Binder substitutions against a Rhodovulum polyketide cyclase / dehydrase and lipid transport protein

Target sequence: MDRFVIDHAAPVRTVAHELIPASRERVWHTLTDFERWPAWNDTIRGVRQIGPLAHGSVLIWTDAHGLTLIAQIARLEPCACIGWIGQAGEVQAGYLLTLIEKGDATLASVEASVASGLARQLPGLTERALNAALRRGLAALGRESVRRSA

Starting binder sequence: MDPKLRKLLEKLLIIIEKAGDSKDVKKYQKLAEEVLAEAKEYISKQPEPAKKQMKKDLERMKLLNFEVLNMWGIK

Co-folded model of the target and the binder:
């Protein structure tokens, strides 16, 4: 089944970037070690990976209040690109991360799309909030990647 | 959407945006929880015919808040 990670028709789409002073391989392993995300992400109580790190495998995310989200890996190129599609009720989100080697550092980029009835009602505010969340996430990924490199 | 719930959704989205620029993420996480609690309290005081849709909208706000806007939180 071929699926696009980013829904270009979605009411909200945004992109964020971060230059991370760590190798691409270290950023990749930090990013894709999903079951360790709660150690550096305060809003996540747990992540369960069902299946290998591969297209089609499932990620089950649980927040601090027990709310669960289910996502499926829909694109994966080792050390270069990973994308997943999450859905909870009417909310559908896609996230596509790309890592580009820049000398000893990594340019990490995340593009996201969100489709939901609420996002359609307030697309400008939702886009700004999503972009801020993505910037925070890249910053956290960067700090953890650097910490693991030390 | 009920006008007061819509204003609370706007407030939630602004809080999430400001949290992205802040070193005190836990402060903004608490503010976001307070908005959701205010929405729940407001809904509890509404006539029964309106409550069903409003409860659905609150759940949609919670899911949007977690899956899309706060999934990328900060340690």
């Amino acid at each position: 089944m071929d699926r696009f990670v980013i829904d270009h028709a979605a009411p909200v789409r945004t992109v964020a970037h971060e230059l991370i002073p760590a190798s691409r391989e270290r950023v990749w392993h930090t990013l894709t070690d999903f079951e360790r995300w709660p150690a550096w992400n305060d809003t996540i109580r747990g992540v369960r990976q069902i299946g290998p790190l591969a297209h089609g495998s499932v990620l089950i995310w649980t927040d601090a209040h027990g709310l669960t989200l289910i996502a499926q890996i829909a694109r994966l190129e080792p050390c270069a690109c990973i994308g997943w599609i999450g859905q909870a009720g009417e909310v559908q989100a896609g996230y596509l991360l790309t890592l580009i080697e820049k000398g000893d550092a990594t340019l990490a980029s995340v593009e996201a799309s969100v489709a939901s009835g609420l996002a359609r009602q307030l697309p400008g505010l939702t886009e700004r909030a999503l972009n801020a969340a993505l910037r925070r996430g890249l910053a956290a990924l960067g700090r953890e990647s650097v910490r693991r490199s030390a | 959407m009920d006008p007061k719930l819509r204003k609370l959704l706007e407030k939630l989205l602004i809080i999430i945006e400001k949290a992205g620029d802040s070193k005190d993420v836990k402060k903004y996480q608490k503010l976001a929880e307070e908005v959701l609690a205010e929405a729940k309290e407001y809904i509890s005081k509404q006539p029964e015919p309106a409550k069903k849709q409003m409860k659905k909208d609150l759940e949609r706000m919670k899911l949007l808040n977690f899956e899309v806007l706060n999934m990328w939180g900060i340690k």

All structures and outcomes described here are computed, and none has been measured in an experiment.

1. Q: Would the V68M+I74G variant be predicted to bind the target less well than the starting binder? A: No, it is predicted to bind better. In binder helix 3, M68 keeps valine's contact with target L130 and trades V114 for A129. In the binder's tail, G74 gives up packing on target R136 and makes backbone hydrogen bonds to N41 and D42, perhaps helped by glycine's flexibility. Either substitution could be responsible, and both enter the parent sequence, the best design so far, on which the next step builds.

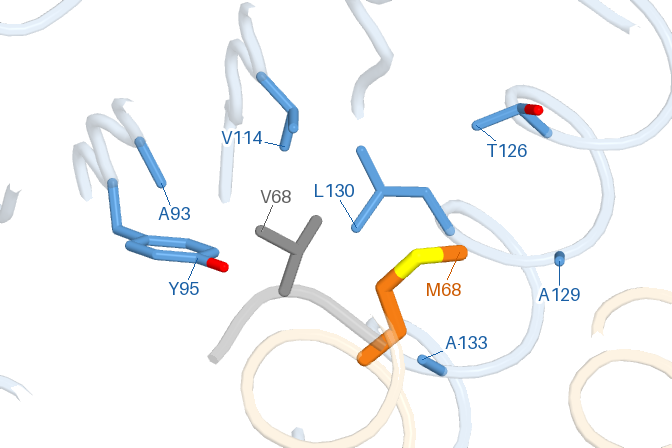
V68M near target V114, T126, A129 and L130, with the old side chain gray, the new one orange and target residues blue. Dashes in these pictures mark polar contacts in a single prediction; the text goes by what most predictions agree on, which may be fewer bonds.

2. Q: Does F66N render the binder less effective at binding in the model? A: Yes, far less effective. F66, in binder helix 3, lies across target strand residues W61, T62, D63, L67, T68 and L69, of which asparagine reaches only L67. A small polar side chain probably cannot replace the hydrophobic cover on this patch. The parent sequence keeps F66.

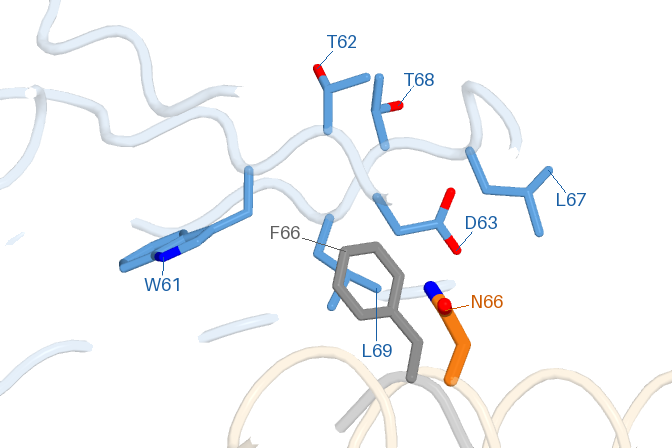
F66N beside target W61, T62, D63, L67, T68 and L69.

3. Q: Could you say whether, after R60E+E67F, the binder is expected to attach better than before? A: No, about as before. Both positions are in binder helix 3. E60 loses arginine's salt bridge to target E90 and puts a like charge near it, but hydrogen bonds to S116 and the backbone of G117 and L118. F67 loses a side-chain hydrogen bond to target Y95 and packs more widely, reaching A88, V91 and A93. Gains and losses may cancel, and the pair is not carried forward.

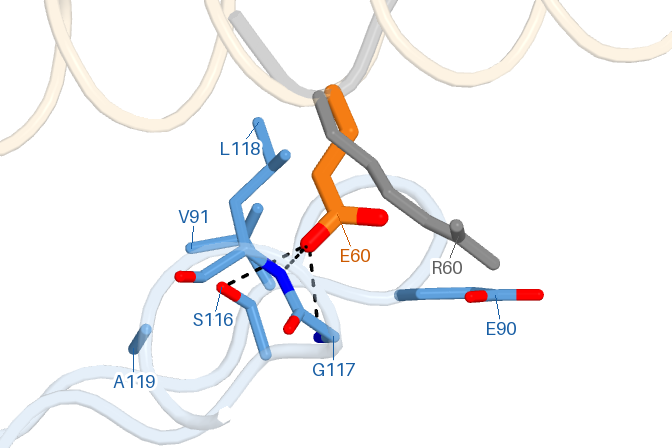
R60E among target E90, V91, S116, G117 and L118.

4. Q: Would the E67L+G74M variant be predicted to bind less well than the parent sequence? A: No, about as well. L67 packs on target L69 and V91 but loses the hydrogen bonds to Y95. In the binder's tail, M74 exchanges the backbone bonds to target N41 and D42 for packing on R136. New nonpolar contact plausibly makes up for the lost hydrogen bonds. The parent sequence is unchanged.

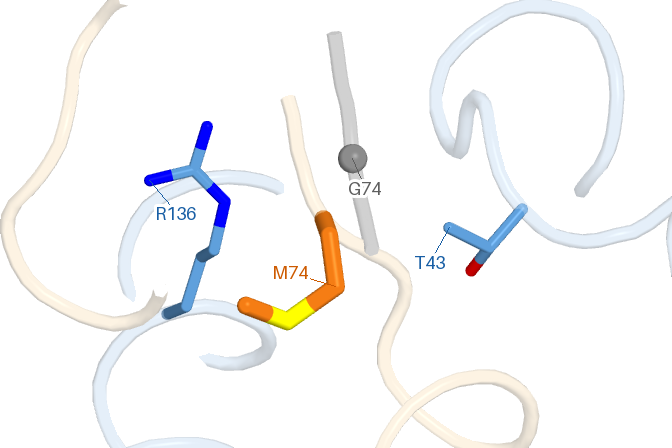
G74M near target T43 and R136, with the old binder laid onto the new pose.

5. Q: Does F66W+M71Y make the binder less effective in predicted binding? A: Yes, less effective. In binder helix 3, W66 keeps much of phenylalanine's patch but loses target T68 and L69. Nearby, Y71 gains hydrogen bonds to target W61 and W84 while losing methionine's contact with L69. The larger rings may fit these strands less well, though the effects of the two cannot be separated. Neither is kept.

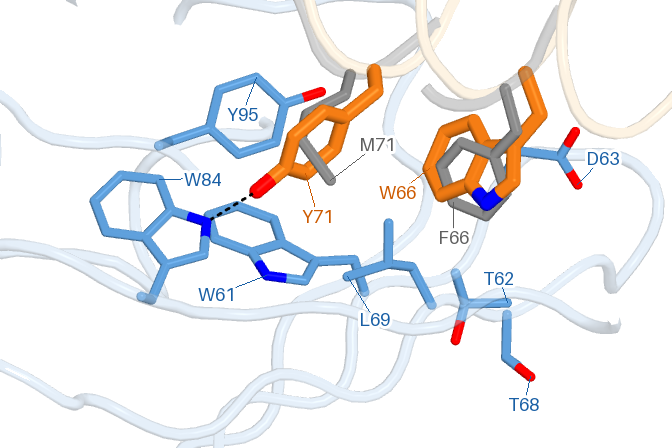
F66W+M71Y with target W61, T68, L69, W84 and Y95.

6. Q: After R6Y+K75A, is the binder expected to attach better than before? A: No, less well. R6, in binder helix 1, hydrogen bonds to the side chain and backbone of target Q121, whereas tyrosine only rests against Q121 and L122. At the binder's C-terminus, A75 keeps a backbone bond to target R143 but loses lysine's hydrogen bond to A39 and its packing on A39, W40 and D42. Lost polar contacts at either end could explain the decline, and both substitutions are dropped.

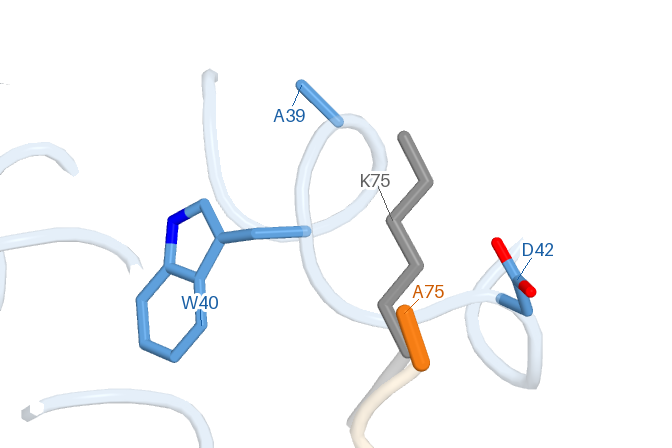
K75A next to target A39, W40 and D42.

7. Q: Would the L13M variant bind less well than the parent sequence in the model? A: Yes, far less well. L13, in binder helix 1, sits against target L122, L125 and T126. Methionine keeps L125 and T126 but loses L122, and the backbone bond from binder A19 to target R136 also goes. These changes are modest for so large a drop; leucine's compact, branched shape may matter beyond its hydrophobicity. L13 stays.

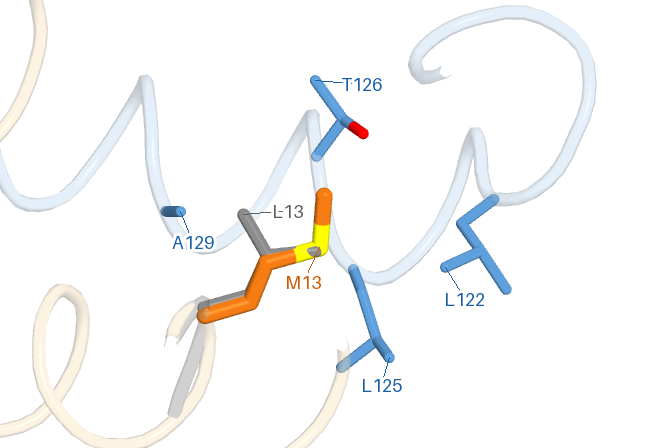
L13M against target L122, L125, T126 and A129.

8. Q: Is L13Y predicted to render the binder less effective at binding? A: Yes, far less effective. Tyrosine retains leucine's partners, adds target A129 and hydrogen bonds to T126, so its own contacts do not explain the result. Elsewhere, binder M1 leaves target L118 and Q121, and binder R6 loses its bond to the backbone of target Q121. The bulky ring may displace the start of helix 1. The substitution is not adopted.

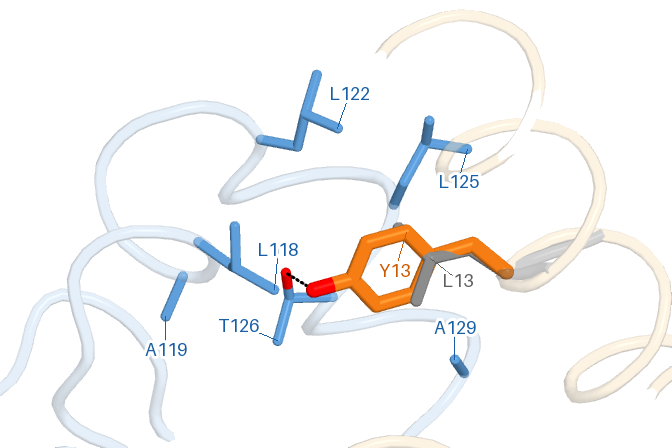
L13Y among target L118, L122, L125, T126 and A129.

9. Q: Could you say whether, after R60E alone, the binder is predicted to attach better than before? A: Yes, better. The salt bridge to target E90 goes, but E60 hydrogen bonds to target S116 and the backbone of G117 and L118. These last two begin a target helix, where exposed amide groups suit a carboxylate, so helix capping is a likely reason. Comparison with step 3 suggests that E67F offsets this benefit there. R60E joins the parent sequence.

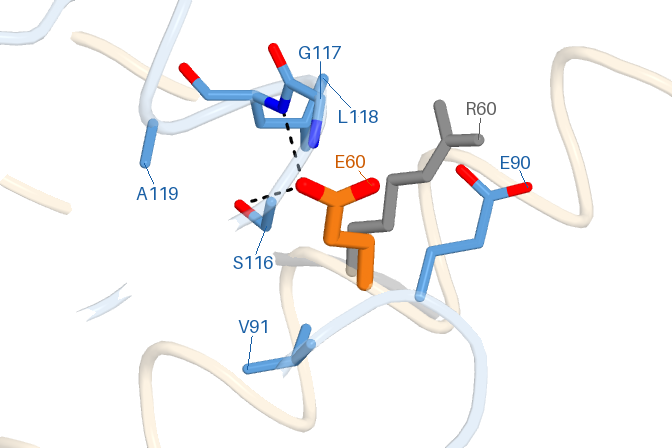
R60E with target E90, V91, S116, G117, L118 and A119.

10. Q: Would the L63Y+N70H variant be expected to bind less well than the parent sequence? A: No, about as well. In binder helix 3, Y63 keeps leucine's contacts with target A88 and V91 and also reaches L67. H70 preserves asparagine's hydrogen bonds to target T43 and D63 and adds packing on D63. Both replacements seem to do the same jobs as the old residues, and neither is carried forward.

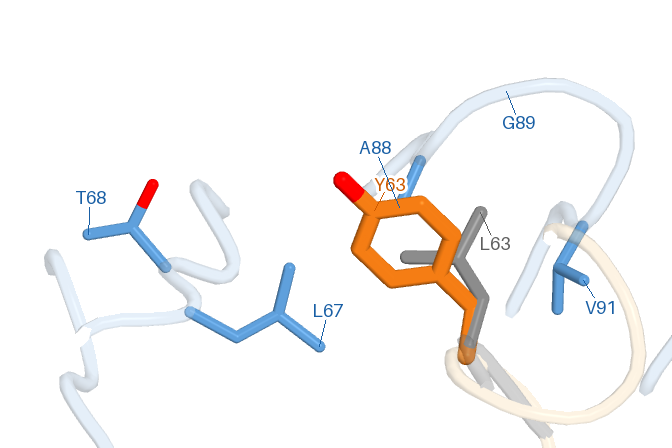
L63Y near target L67, A88 and V91.

11. Q: Does D21E+E60P render the binder less effective in computed binding? A: Yes, far less effective. E21, in binder helix 1, keeps aspartate's salt bridge to target R135. P60 still touches target V91, S116 and L118 but loses the hydrogen bonds at the start of the target helix, and proline may also distort binder helix 3. That makes E60P the likelier cause, although it is not tested alone. The parent sequence stands.

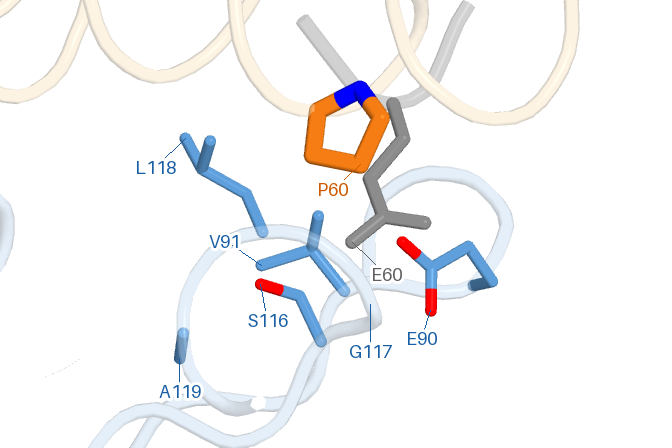
E60P beside target E90, V91, S116, G117 and L118.

12. Q: After E10K, is the binder predicted to attach better than before? A: No, about as before. Glutamate and lysine at this site in binder helix 1 both lie against target L122 and L125, and neither forms a salt bridge with the target. The contact probably depends on the side chain's carbon stem, which would explain why reversing the charge matters so little. E10 is retained.

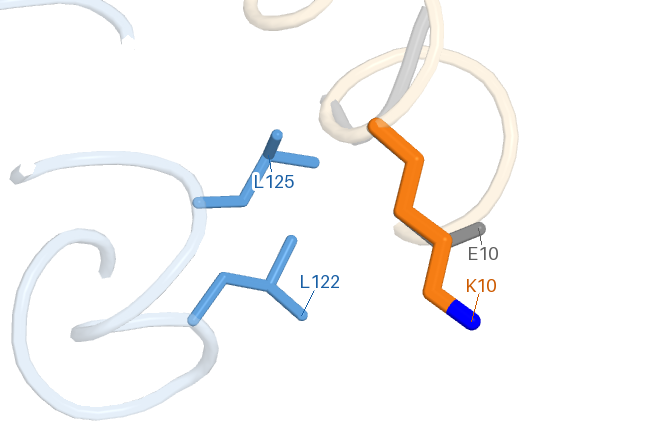
E10K alongside target L122 and L125.

13. Q: Would the Q29Y+M71P variant be predicted to bind less well than the parent sequence? A: Yes, far less well. Y29, in binder helix 2, touches target T43 just as glutamine does. M71 packs against target W61 and Y95, whereas P71 loses W61 and only grazes Y95, A133, L134 and G137. Proline probably leaves this aromatic site underfilled and strains helix 3, though a contribution from Q29Y cannot be excluded. Both are set aside.

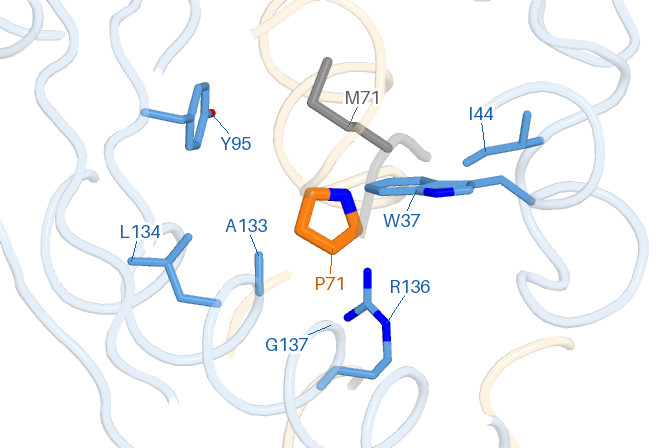
M71P among target Y95, A133, L134 and G137.

14. Q: Does E33H make the binder less effective at binding in the model? A: No, it is about equally effective. E33, in binder helix 2, both touches and hydrogen bonds to target loop residue H65. Histidine keeps the packing without the hydrogen bond, which suggests that this bond contributes little. The parent sequence keeps E33.

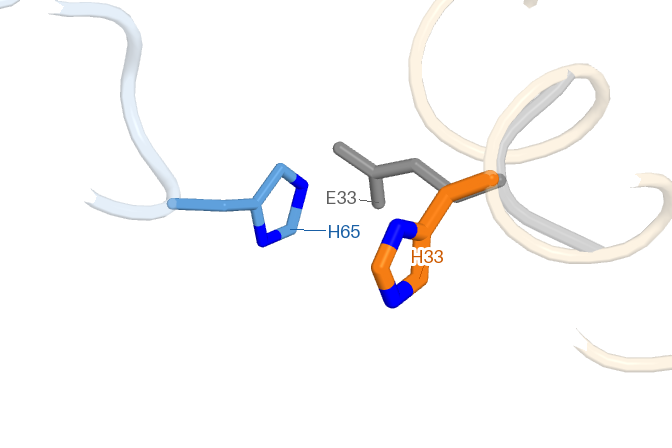
E33H next to target H65.

15. Q: Could you say whether, after F66L, the binder is expected to attach better than before? A: No, about as before. Leucine gives up target W61 and T62 but still covers D63, L67, T68 and L69. Set against the similarly sized but polar asparagine of step 2, this suggests that the patch needs hydrophobic cover and can do without an aromatic ring. F66 remains in the parent sequence.

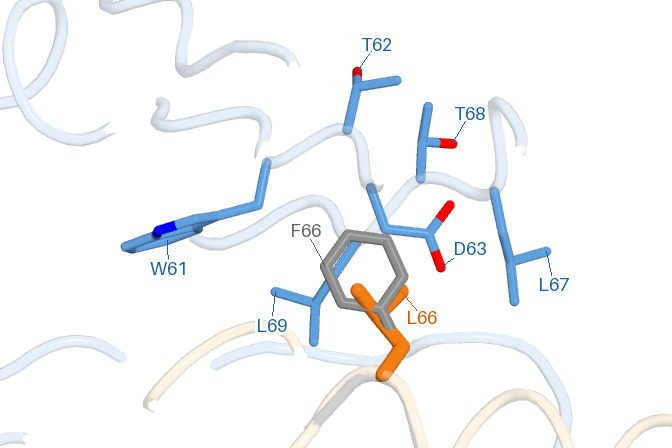
F66L with target W61, T62, D63, L67, T68 and L69.

16. Q: Would the L13Q+M68H variant be expected to bind less well than the parent sequence? A: Yes, far less well. In the parent sequence, L13 touches target L122, L125, T126 and A129, while M68 meets the same target helix at T126, A129 and L130. The variant cannot be placed reliably on the target, so its contacts are unknown. More polar side chains plausibly suit this largely nonpolar surface poorly, but neither substitution is isolated. Neither is kept.

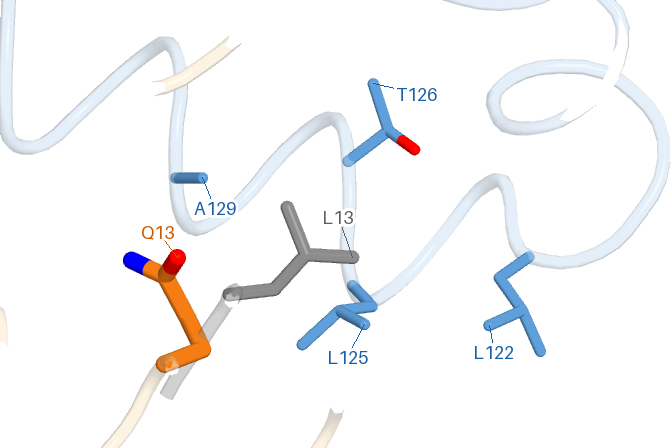
L13Q with target L122, L125, T126 and A129.

17. Q: Is M61V predicted to render the binder less effective at binding? A: Yes, far less effective. M61, in binder helix 3, only brushes target L118, and valine packs against it, so the local contact does not explain the drop. Elsewhere, binder R6 and E67 lose hydrogen bonds to target Q121 and Y95, respectively, and binder W72 leaves target W37. Beta-branched valine is less favorable in helices and may unsettle the binder's own fold. M61 stays.

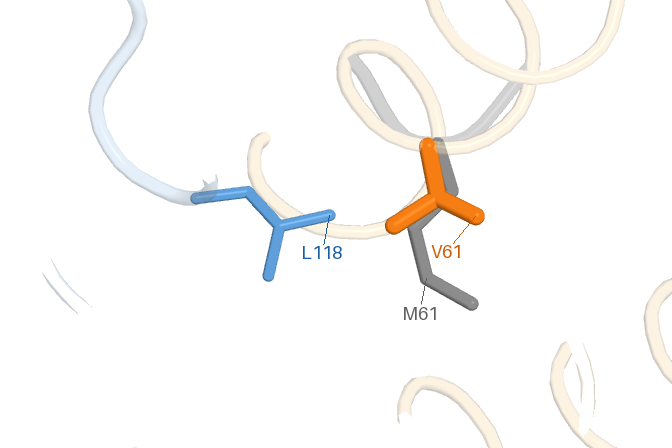
M61V beside target L118.

18. Q: After E17W+V25F, is the binder predicted to attach better than before? A: No, less well. W17, in binder helix 1, still lies on target R128 and A129 but cannot make glutamate's salt bridge to R128. F25, in binder helix 2, touches target T43 and R136 as valine does. The lost charge pairing or the added bulk at either site may be responsible. The parent sequence is unchanged.

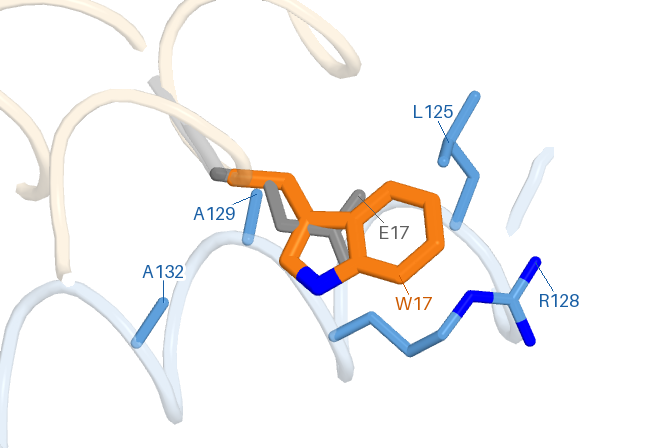
E17W near target L125, R128, A129 and A132.

19. Q: Would the L63Y+M68R variant bind less well than the parent sequence in the model? A: Yes, less well. Y63 keeps target A88 and V91 and adds L67 and G89. R68 abandons methionine's site on target T126, A129 and L130 to touch T43 and form a salt bridge with D63, and the binder shifts on the target. Since L63Y is tolerated alongside N70H in step 10, a charge at the nonpolar site of binder position 68 is the likelier cause. Neither substitution is carried forward.

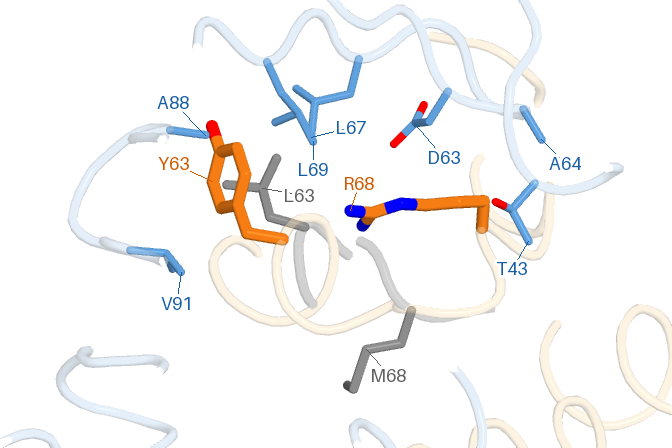
L63Y+M68R near target T43, D63, L67, A88 and V91, with the old binder laid onto the new pose.

The best design overall is the parent sequence established in step 9. It carries R60E+V68M+I74G, has a confidently modelled interface, and is predicted to bind far better than the starting binder.

Final binder sequence: MDPKLRKLLEKLLIIIEKAGDSKDVKKYQKLAEEVLAEAKEYISKQPEPAKKQMKKDLEEMKLLNFEMLNMWGGK

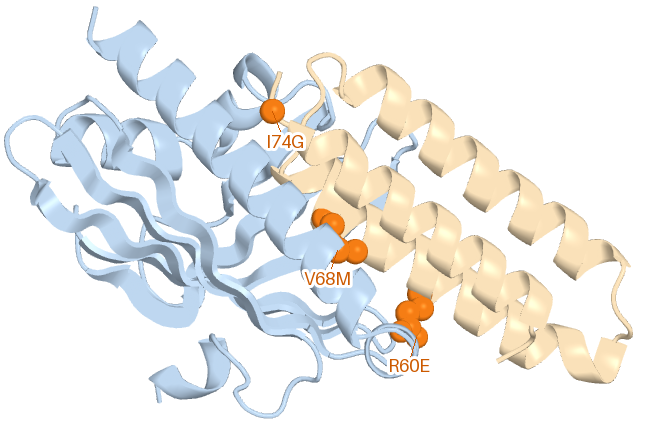
The whole final complex, with the target pale blue, the binder pale orange and the side chains changed by R60E+V68M+I74G as orange spheres.

The predictions favor a binder whose helix 3 carries the core of the interface. At binder position 60 they favor glutamate, which can cap the target helix beside S116, over arginine paired with target E90. Position 66 needs a hydrophobic side chain, phenylalanine or leucine, across target L67 to L69. Methionine suits position 68, against target A129 and L130, and position 71, against target W61 and Y95, although that evidence comes from paired substitutions. Binder W72 lies among target W37, W84 and Y95 but is never varied, so its importance is inferred only from the modelled structure.

Around this core, the predictions favor leucine at binder position 13, against target L122 to A129, and methionine at position 61 despite its slight contact. Paired substitutions also support keeping binder R6 by target Q121, binder E17 by target R128, and a binder tail with G74 and K75 along target A39 to D42. Binder positions 10 and 33 tolerate the alternatives tried.

The predictions argue against methionine or tyrosine at binder position 13, asparagine at 66 and valine at 61. Less directly, they disfavor proline within helix 3 and polar or charged side chains at 68. Extra bulk and extra contacts alone do not ensure better predicted binding: this target appears to favor well-fitted nonpolar side chains on intact helices, with hydrogen bonds to its exposed backbone.